Q: What are the starting molecules?
The target, a Flavobacterium outer membrane beta-barrel protein: MKKALLFAALCCFGVQSSIFAQESQPETTNEKEKPVYLYFALGANINSGFKLNDKLANAGFREIDEATPEFALGFRINIPDSKMYTDIEISGSFYDRNDGGFRTQSISSSSRLRVHYTIWENKDFMFAAGGDVSYTSYYVNLFSRNNYVDLDDLPNTMNNSHVSLRSGLFNVGPSVAFGFLRDTNFPLRINAGYDIGLTNGKWKSDFAYVDNTVKENGLGTFYVRLALWAW
The 75-residue minibinder: SHLEEELAILYIALMVGMHAKVPRNPQISVDTLKQFYSELFVLFVRSAIAAKEGDEEAQKQIIEELKEAREKYLN

Co-folded model of the target and the binder:
């Protein structure tokens, strides 16, 4: 995770430098594309189901739903004289459900590098395909609402508030992009892909030893995003 | 332009900062994340419109709002 965050930050700083260099470039008679475009995206993830869900269900907690909303900020990096482009994307997704005396909260953060080849394009549309690598961090909090807080006895109340678990997956997978409204001032792009977790994805806690943990290796995640102001 | 560069830097700082904050703060609420992303979405759409129209006063306003968001969410 720290390495993935550092990689994303370094890529973001490199993209900033390219943006600044492009802004100073003089206009010519031939139309030029900027080397870098910033976009914001909205979407959803649909995964194949966390193996952790078996443990949650057996304990009476609400399982983490397979579908979650996702928000992203990204950079499209154009390569001059090439049909290839790269997206660098940082995203977050979340889930929160209460069910009786229990609450399950899940948060994820992802860093993504997407490399696409533009298969065809015209002034209005584009279609591209390629692949992704990404690192996704998962954070799950489990709350029992059968506990209570006694403000007159805070030390005895603070012993058993919740369970916090974390995991992480390095992913690879294919993806596609479809761009439209490209000859307007607010182009749109639909990105879709399928991630497959390659690392063990073992659930851990920073606050306790986790016994009988599960591994999330092989977790599949379909994503779809609508990217705004995205060429 | 100078204003567009500053906007991009602020959006990157907010996203990278929140991405880094989540693993350090396991109690961060989903409601806080929804609010954060919703605010960035609105600001981003306004940024795109302001840049298209060449509205530098709007860009300056958005820059100040992003600085306030940075203080609110990352500190």
């Amino acid at each position: 995770m720290k390495k993935a965050l550092l990689f994303a930050a370094l890529c973001c700083f490199g993209v900033q430098s390219s943006i600044f260099a492009q802004e100073s470039q003089p206009e010519t008679t031939n139309e030029k594309e900027k080397p870098v475009y910033l976009y914001f995206a909205l979407g959803a993830n649909i995964n194949s189901g966390f193996k952790l869900n078996d443990k949650l269900a057996n304990a009476g907690f609400r399982e983490i739903d397979e579908a979650t909303p996702e928000f992203a900020l990204g950079f499209r990096i154009n390569i001059p004289d090439s049909k290839m482009y790269t997206d660098i994307e940082i995203s977050g997704s979340f889930y929160d459900r209460n069910d009786g005396g229990f609450r399950t909260q899940s948060i994820s953060s992802s860093s993504r590098l997407r490399v696409h080849y533009t298969i065809w394009e015209n002034k209005d549309f584009m279609f591209a395909a390629g692949g992704d690598v990404s690192y996704t961090s998962y954070y799950v909090n489990l709350f029992s609402r059968n506990n209570y807080v006694d403000l007159d006895d805070l030390p005895n109340t603070m012993n058993n508030s919740h369970v916090s678990l974390r995991s992480g997956l390095f992913n690879v997978g294919p993806s596609v992009a479809f761009g439209f409204l490209r000859d307007t001032n607010f182009p749109l792009r639909i990105n879709a892909g399928y991630d497959i977790g390659l690392t063990n994805g073992k659930w851990k806690s920073d606050f306790a030893y986790v016994d009988n943990t599960v591994k999330e290796n092989g977790l599949g995640t379909f994503y779809v995003r609508l990217a705004l102001w995205a060429w | 332009s100078h204003l567009e560069e500053e906007l991009a830097i602020l959006y990157i700082a907010l996203m990278v900062g929140m991405h880094a904050k989540v693993p350090r703060n396991p109690q961060i609420s989903v409601d806080t994340l929804k609010q954060f992303y919703s605010e960035l979405f609105v600001l981003f759409v306004r940024s795109a419109i302001a840049a298209k129209e060449g509205d530098e006063e709007a860009q300056k306003q958005i820059i100040e709002e992003l600085k306030e968001a940075r203080e609110k969410y990352l500190n």
How does the binder sit?

A: Two helices lie against the target's strands. The first covers target L73, I90 and S109, the second runs from target F94 past F40 to W229, and the loop between them hydrogen-bonds to target N141 and H162. Every structure and outcome here is a computed prediction, untested by experiment.

Q: Binder I12 rests on target C12 and F75, and binder H19 on target I90, S109 and S110. Does I12→T/H19→N disrupt association?

A: Yes, in the prediction, and no reliable pose emerges. Both side chains become smaller and more polar, which probably costs packing.

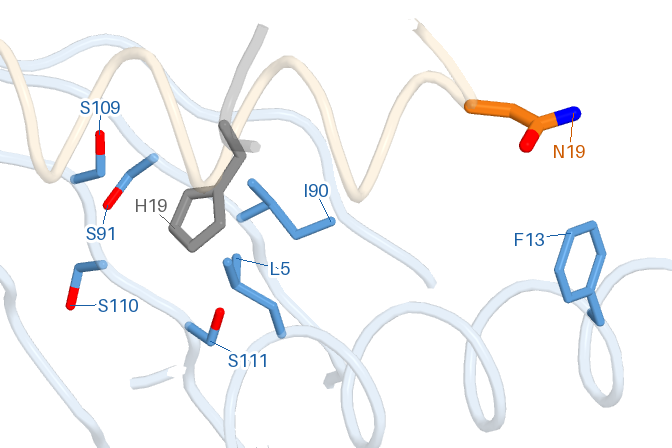
H19→N overlaid on the earlier pose near target I90, S109 and S110, with the old side chain gray, the new one orange and target residues blue. Each close-up shows one of several predicted models, with close polar atoms joined by dashes; the text goes by what most predictions agree on, which may be fewer bonds.

Q: Binder Y11 touches target L38 and L73, and binder A48 touches target F186 and W229. Suppose Y11→L/A48→N were introduced. What would happen to binding?

A: It is predicted to improve greatly, so both changes stay. L11 keeps target L38 and N48 keeps W229, while binder I12, M15 and V45 gain contacts. Leucine may let the helix settle closer, though either change could be responsible.

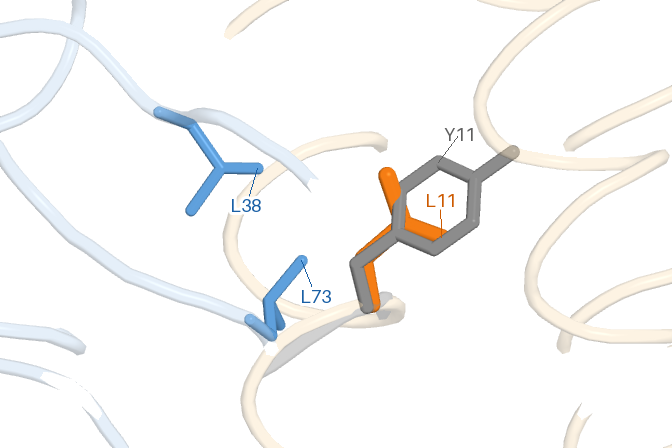
Y11→L beside target L38 and L73.

Q: Binder E4 has no steady partner, while H19 now hydrogen-bonds to target S109 and the S91 backbone. Is E4→H/H19→I enhancing, neutral or detrimental for affinity?

A: Strongly detrimental, as modelled, with no dependable pose. Isoleucine cannot make those hydrogen bonds, a plausible cause.

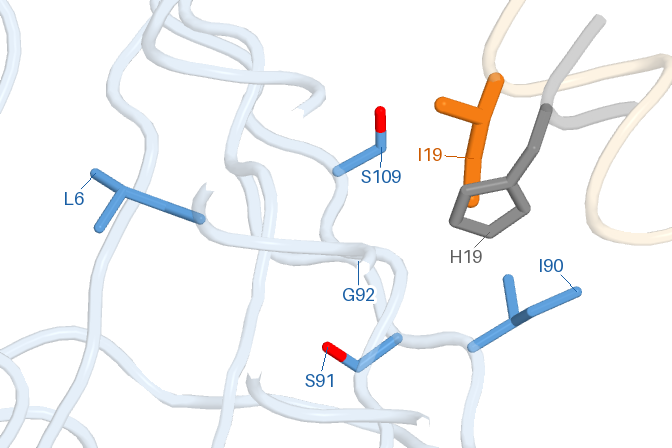
H19→I near target I90, S91 and S109.

Q: Binder V22 meets target Y139, and binder F44 lies against target L38, Y39, F40 and W229. Does V22→E/F44→W disrupt association?

A: Yes, severely, by the prediction, which leaves the pose uncertain. Tryptophan may crowd its site, or glutamate may put charge where a nonpolar contact was needed.

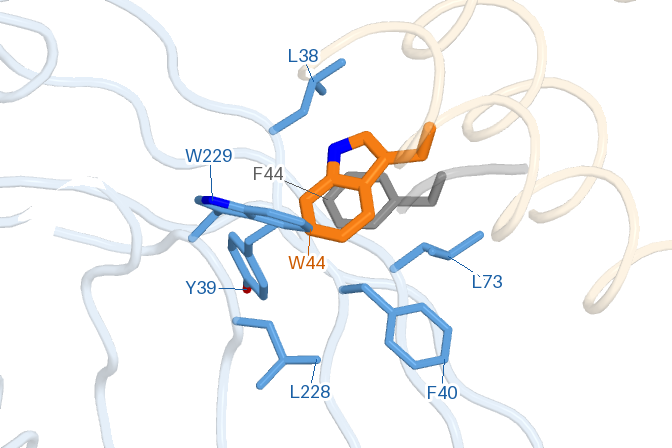
F44→W among target L38, Y39, F40 and W229.

Q: Suppose F44→Y/A51→I were introduced, changing that same phenylalanine and an alanine that now has no steady contact?

A: Binding is expected to improve, and both changes are carried forward. Y44 keeps most of the ring's packing and hydrogen-bonds to the backbone of target F40 and L228. I51 finds no partner, so the new hydroxyl is the likelier explanation.

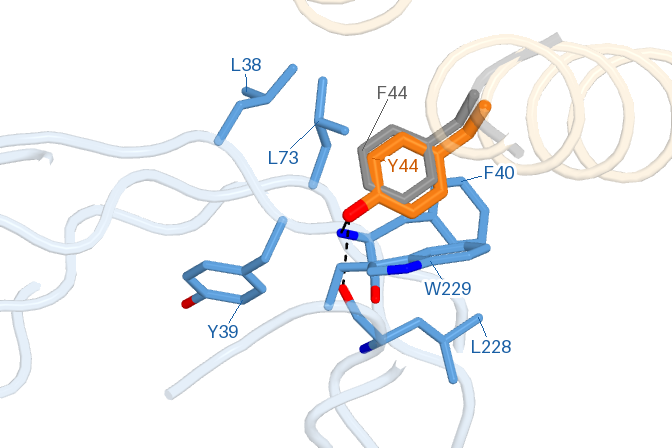
F44→Y with target Y39, F40, L228 and W229.

Q: Binder H19 still hydrogen-bonds to target S109, and binder V30 nestles among target F94, D96, Q105 and I107. How would you classify H19→F/V30→I?

A: Very detrimental to predicted affinity. The pose shifts, and although I30 keeps the same neighbors and F19 adds target G92, the hydrogen bond disappears. That loss or the extra bulk could be responsible.

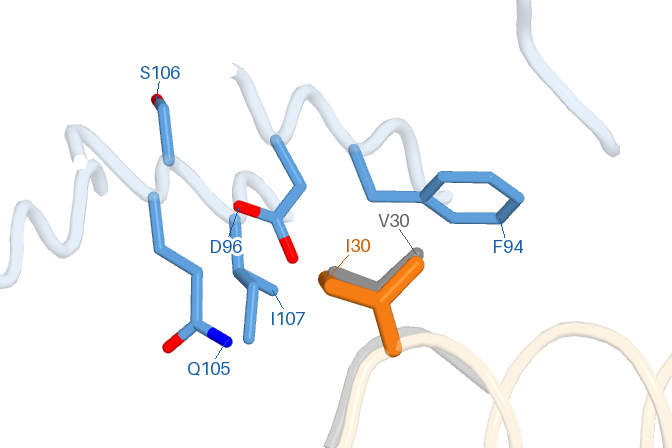
V30→I near target F94, D96, Q105 and I107, with the old binder overlaid on the new pose.

Q: Binder F41 contacts target F40, L42 and L228. Does changing it along with that valine, V30→M/F41→Y, disrupt association?

A: Yes, predicted association falls sharply. Both residues keep their partners, but binder V22 leaves target Y139 and binder P26 loses its backbone hydrogen bond to target N141. Perhaps the longer methionine displaces the nearby loop, though the tyrosine may contribute.

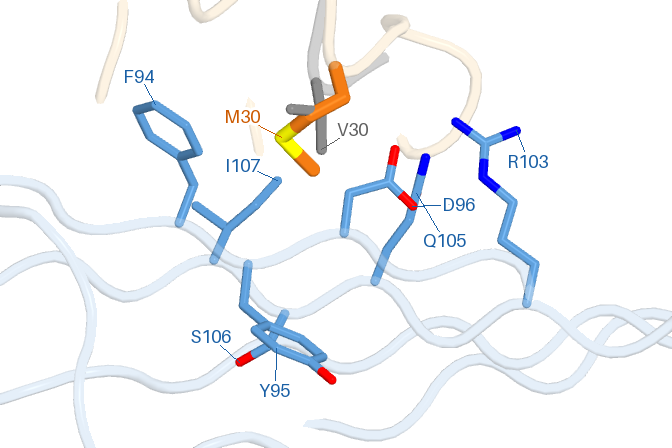
V30→M near target F94, Q105 and I107, with the old binder overlaid on the new pose.

Q: Binder M15 touches target A72, L73, I90 and S91, and binder P23 touches target Y139. What would M15→L/P23→Q do to binding?

A: It would likely improve, and this variant becomes the best design so far. L15 keeps target L73 and I90, and Q23's backbone hydrogen-bonds to target R166. Binder E4 gains a salt bridge with target K34, and binder H19 trades its bond to target S109 for the S91 backbone. Removing proline may free the helix end to adjust.

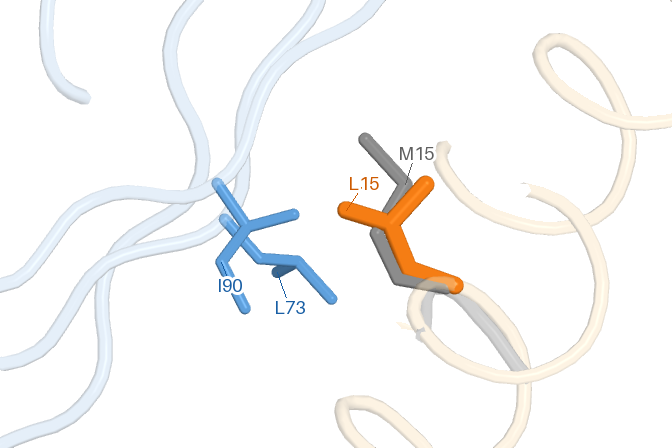
M15→L beside target L73 and I90, with the old binder overlaid on the new pose.

Q: Binder H19 lies on target I90, S91 and S109, and binder L33 on target I107. Is H19→Q/L33→W enhancing, neutral or detrimental?

A: Markedly detrimental in the prediction. Q19 hydrogen-bonds to target S109 and S111 but loses histidine's packing. W33 adds target G92, F94 and a bond to the S93 backbone, while binder Y37 loses F94. The new bonds may not repay the disturbed packing.

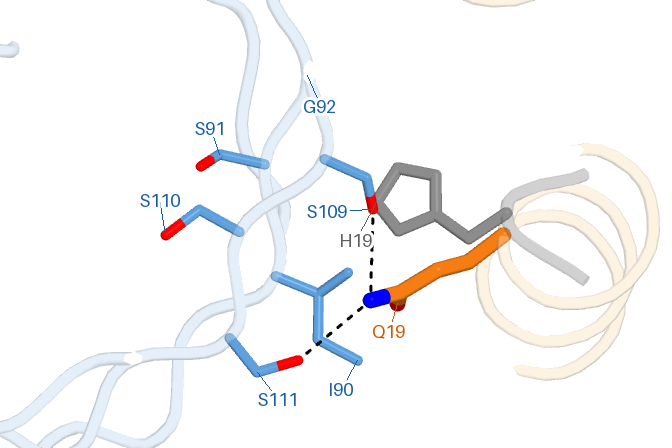
H19→Q near target I90, S91, S109 and S111.

Q: Binder L15 sits on target L73 and I90, and binder F41 on target F40, L42 and L228. Does L15→I/F41→M disrupt association?

A: No, predicted association is about the same, and the variant is not kept. I15 holds both partners, while M41 touches only target F40. Staying hydrophobic may be enough here.

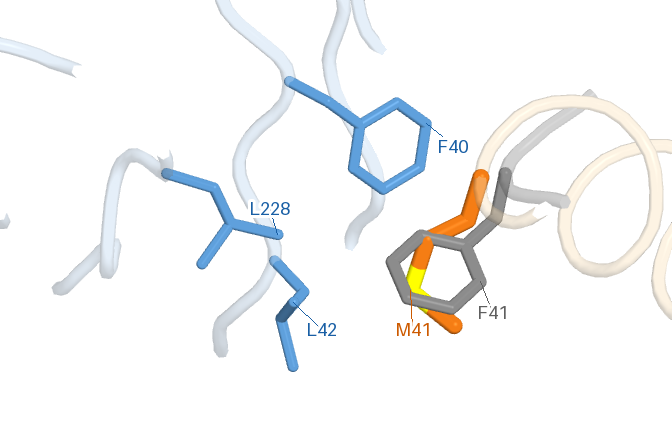
F41→M near target F40, L42 and L228.

Q: Binder I28 grazes target Q105 and I107, and binder V30 contacts target F94, D96 and Q105. Suppose I28→V/V30→D were introduced?

A: Binding would probably weaken greatly, and no convincing pose remains. Aspartate would sit beside target D96 and the F94 ring, so repulsion and buried charge are reasonable suspects.

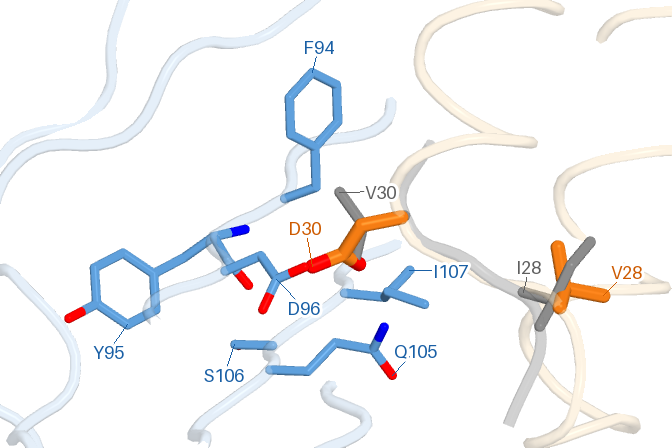
I28→V/V30→D overlaid on the earlier pose near target F94, D96, Q105 and I107.

Q: Binder V16 touches target A8, and binder I51 has no steady contact. How would you classify V16→A/I51→N?

A: Neutral for computed affinity, so neither is adopted. A16 just brushes target I90 and N51 has no regular partner, suggesting both positions are peripheral.

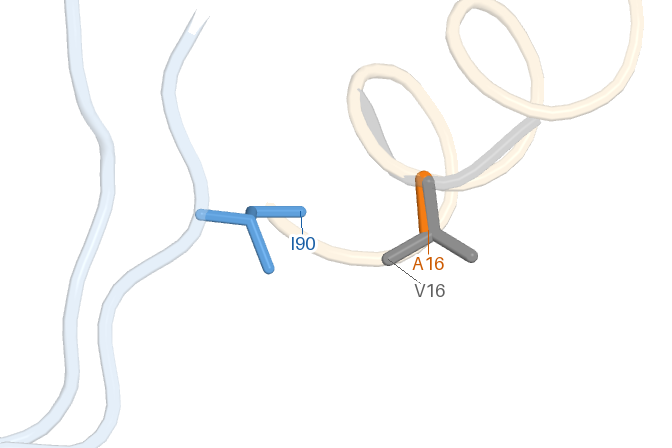
V16→A near target I90, with the old binder overlaid on the new pose.

Q: Binder I12 contacts target L73, F75 and I90, and binder L15 shares L73 and I90. Does I12→V/L15→F disrupt association?

A: No, it is essentially unaffected in the model, and the best design so far stands. V12 keeps only target F75, while F15 also reaches target F40, A72 and S91. The larger residue may compensate for the smaller.

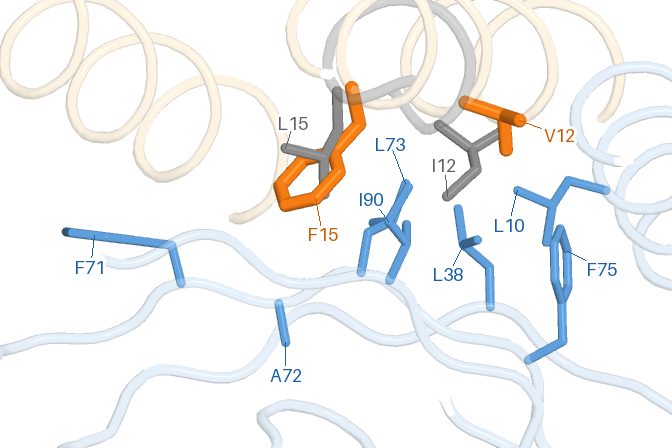
I12→V/L15→F by target A72, L73, F75 and I90.

Q: Binder R24 has no steady partner, and binder Y37 covers target F71, G92 and F94. What would R24→L/Y37→V do to binding?

A: It is expected to weaken greatly. L24 remains without a partner, V37 loses target G92, and binder V30 loses target F94. Glycine leaves a hollow in the sheet that a ring can probably fill and valine cannot.

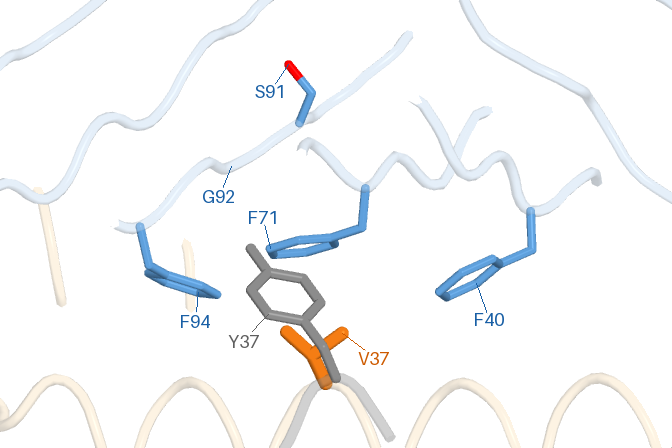
Y37→V near target F71, G92 and F94.

Q: Binder L15 rests on target L73 and I90, and binder Y44 contacts target L38, Y39, F40 and W229, with bonds to the F40 and L228 backbone. How would you classify L15→F/Y44→A?

A: Strongly detrimental to predicted affinity, with no trustworthy pose. F15 was tolerated alongside V12, so losing the tyrosine's ring and hydroxyl is the likelier cause.

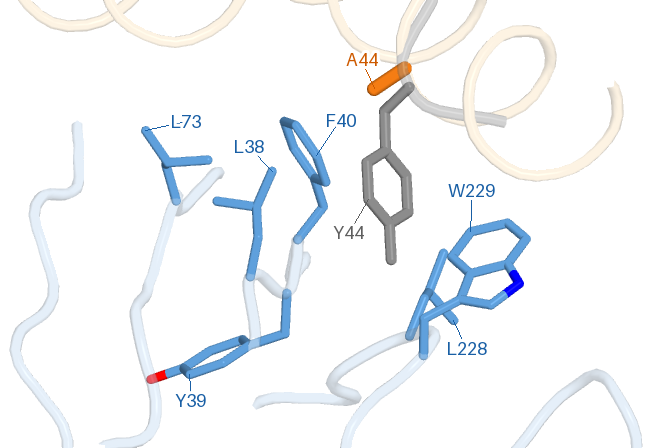
Y44→A near target Y39, F40, L228 and W229.

Q: Which design is best overall?

A: The one carrying Y11→L/M15→L/P23→Q/F44→Y/A48→N/A51→I, predicted to bind far better than the start, with a confidently modelled interface.
Its sequence: SHLEEELAILLIALLVGMHAKVQRNPQISVDTLKQFYSELFVLYVRSNIAIKEGDEEAQKQIIEELKEAREKYLN

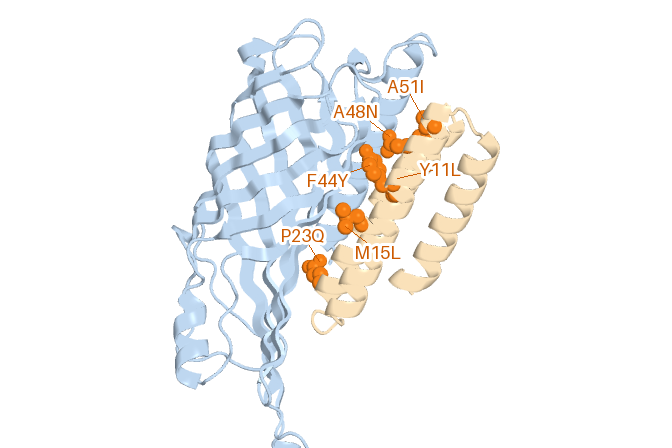
The final complex, target pale blue and binder pale orange, with side chains that differ from the start as orange spheres.

Q: What does this target want from a binder?

A: The predictions favor hydrophobic packing on the strands, secured by hydrogen bonds to the target's backbone. Since changes came in pairs, individual preferences are inferences.

On the binder's first helix, they favor leucine at 11 against target L38, nonpolar residues at 12 and 15 over target L73, F75 and I90, and histidine at 19, which both packs and hydrogen-bonds near target S91. Glutamine at 23 accompanies a backbone bond to target R166. On the second helix, they favor valine at 30, a ring at 37 over target G92, and tyrosine at 44 between target F40 and L228.

Binder positions 15, 16 and 51 look tolerant, and 41 accepts methionine. Avoid replacing binder H19, adding bulk or negative charge at 30, shrinking Y37, or putting tryptophan or alanine at 44, since every variant that did so is predicted to bind worse.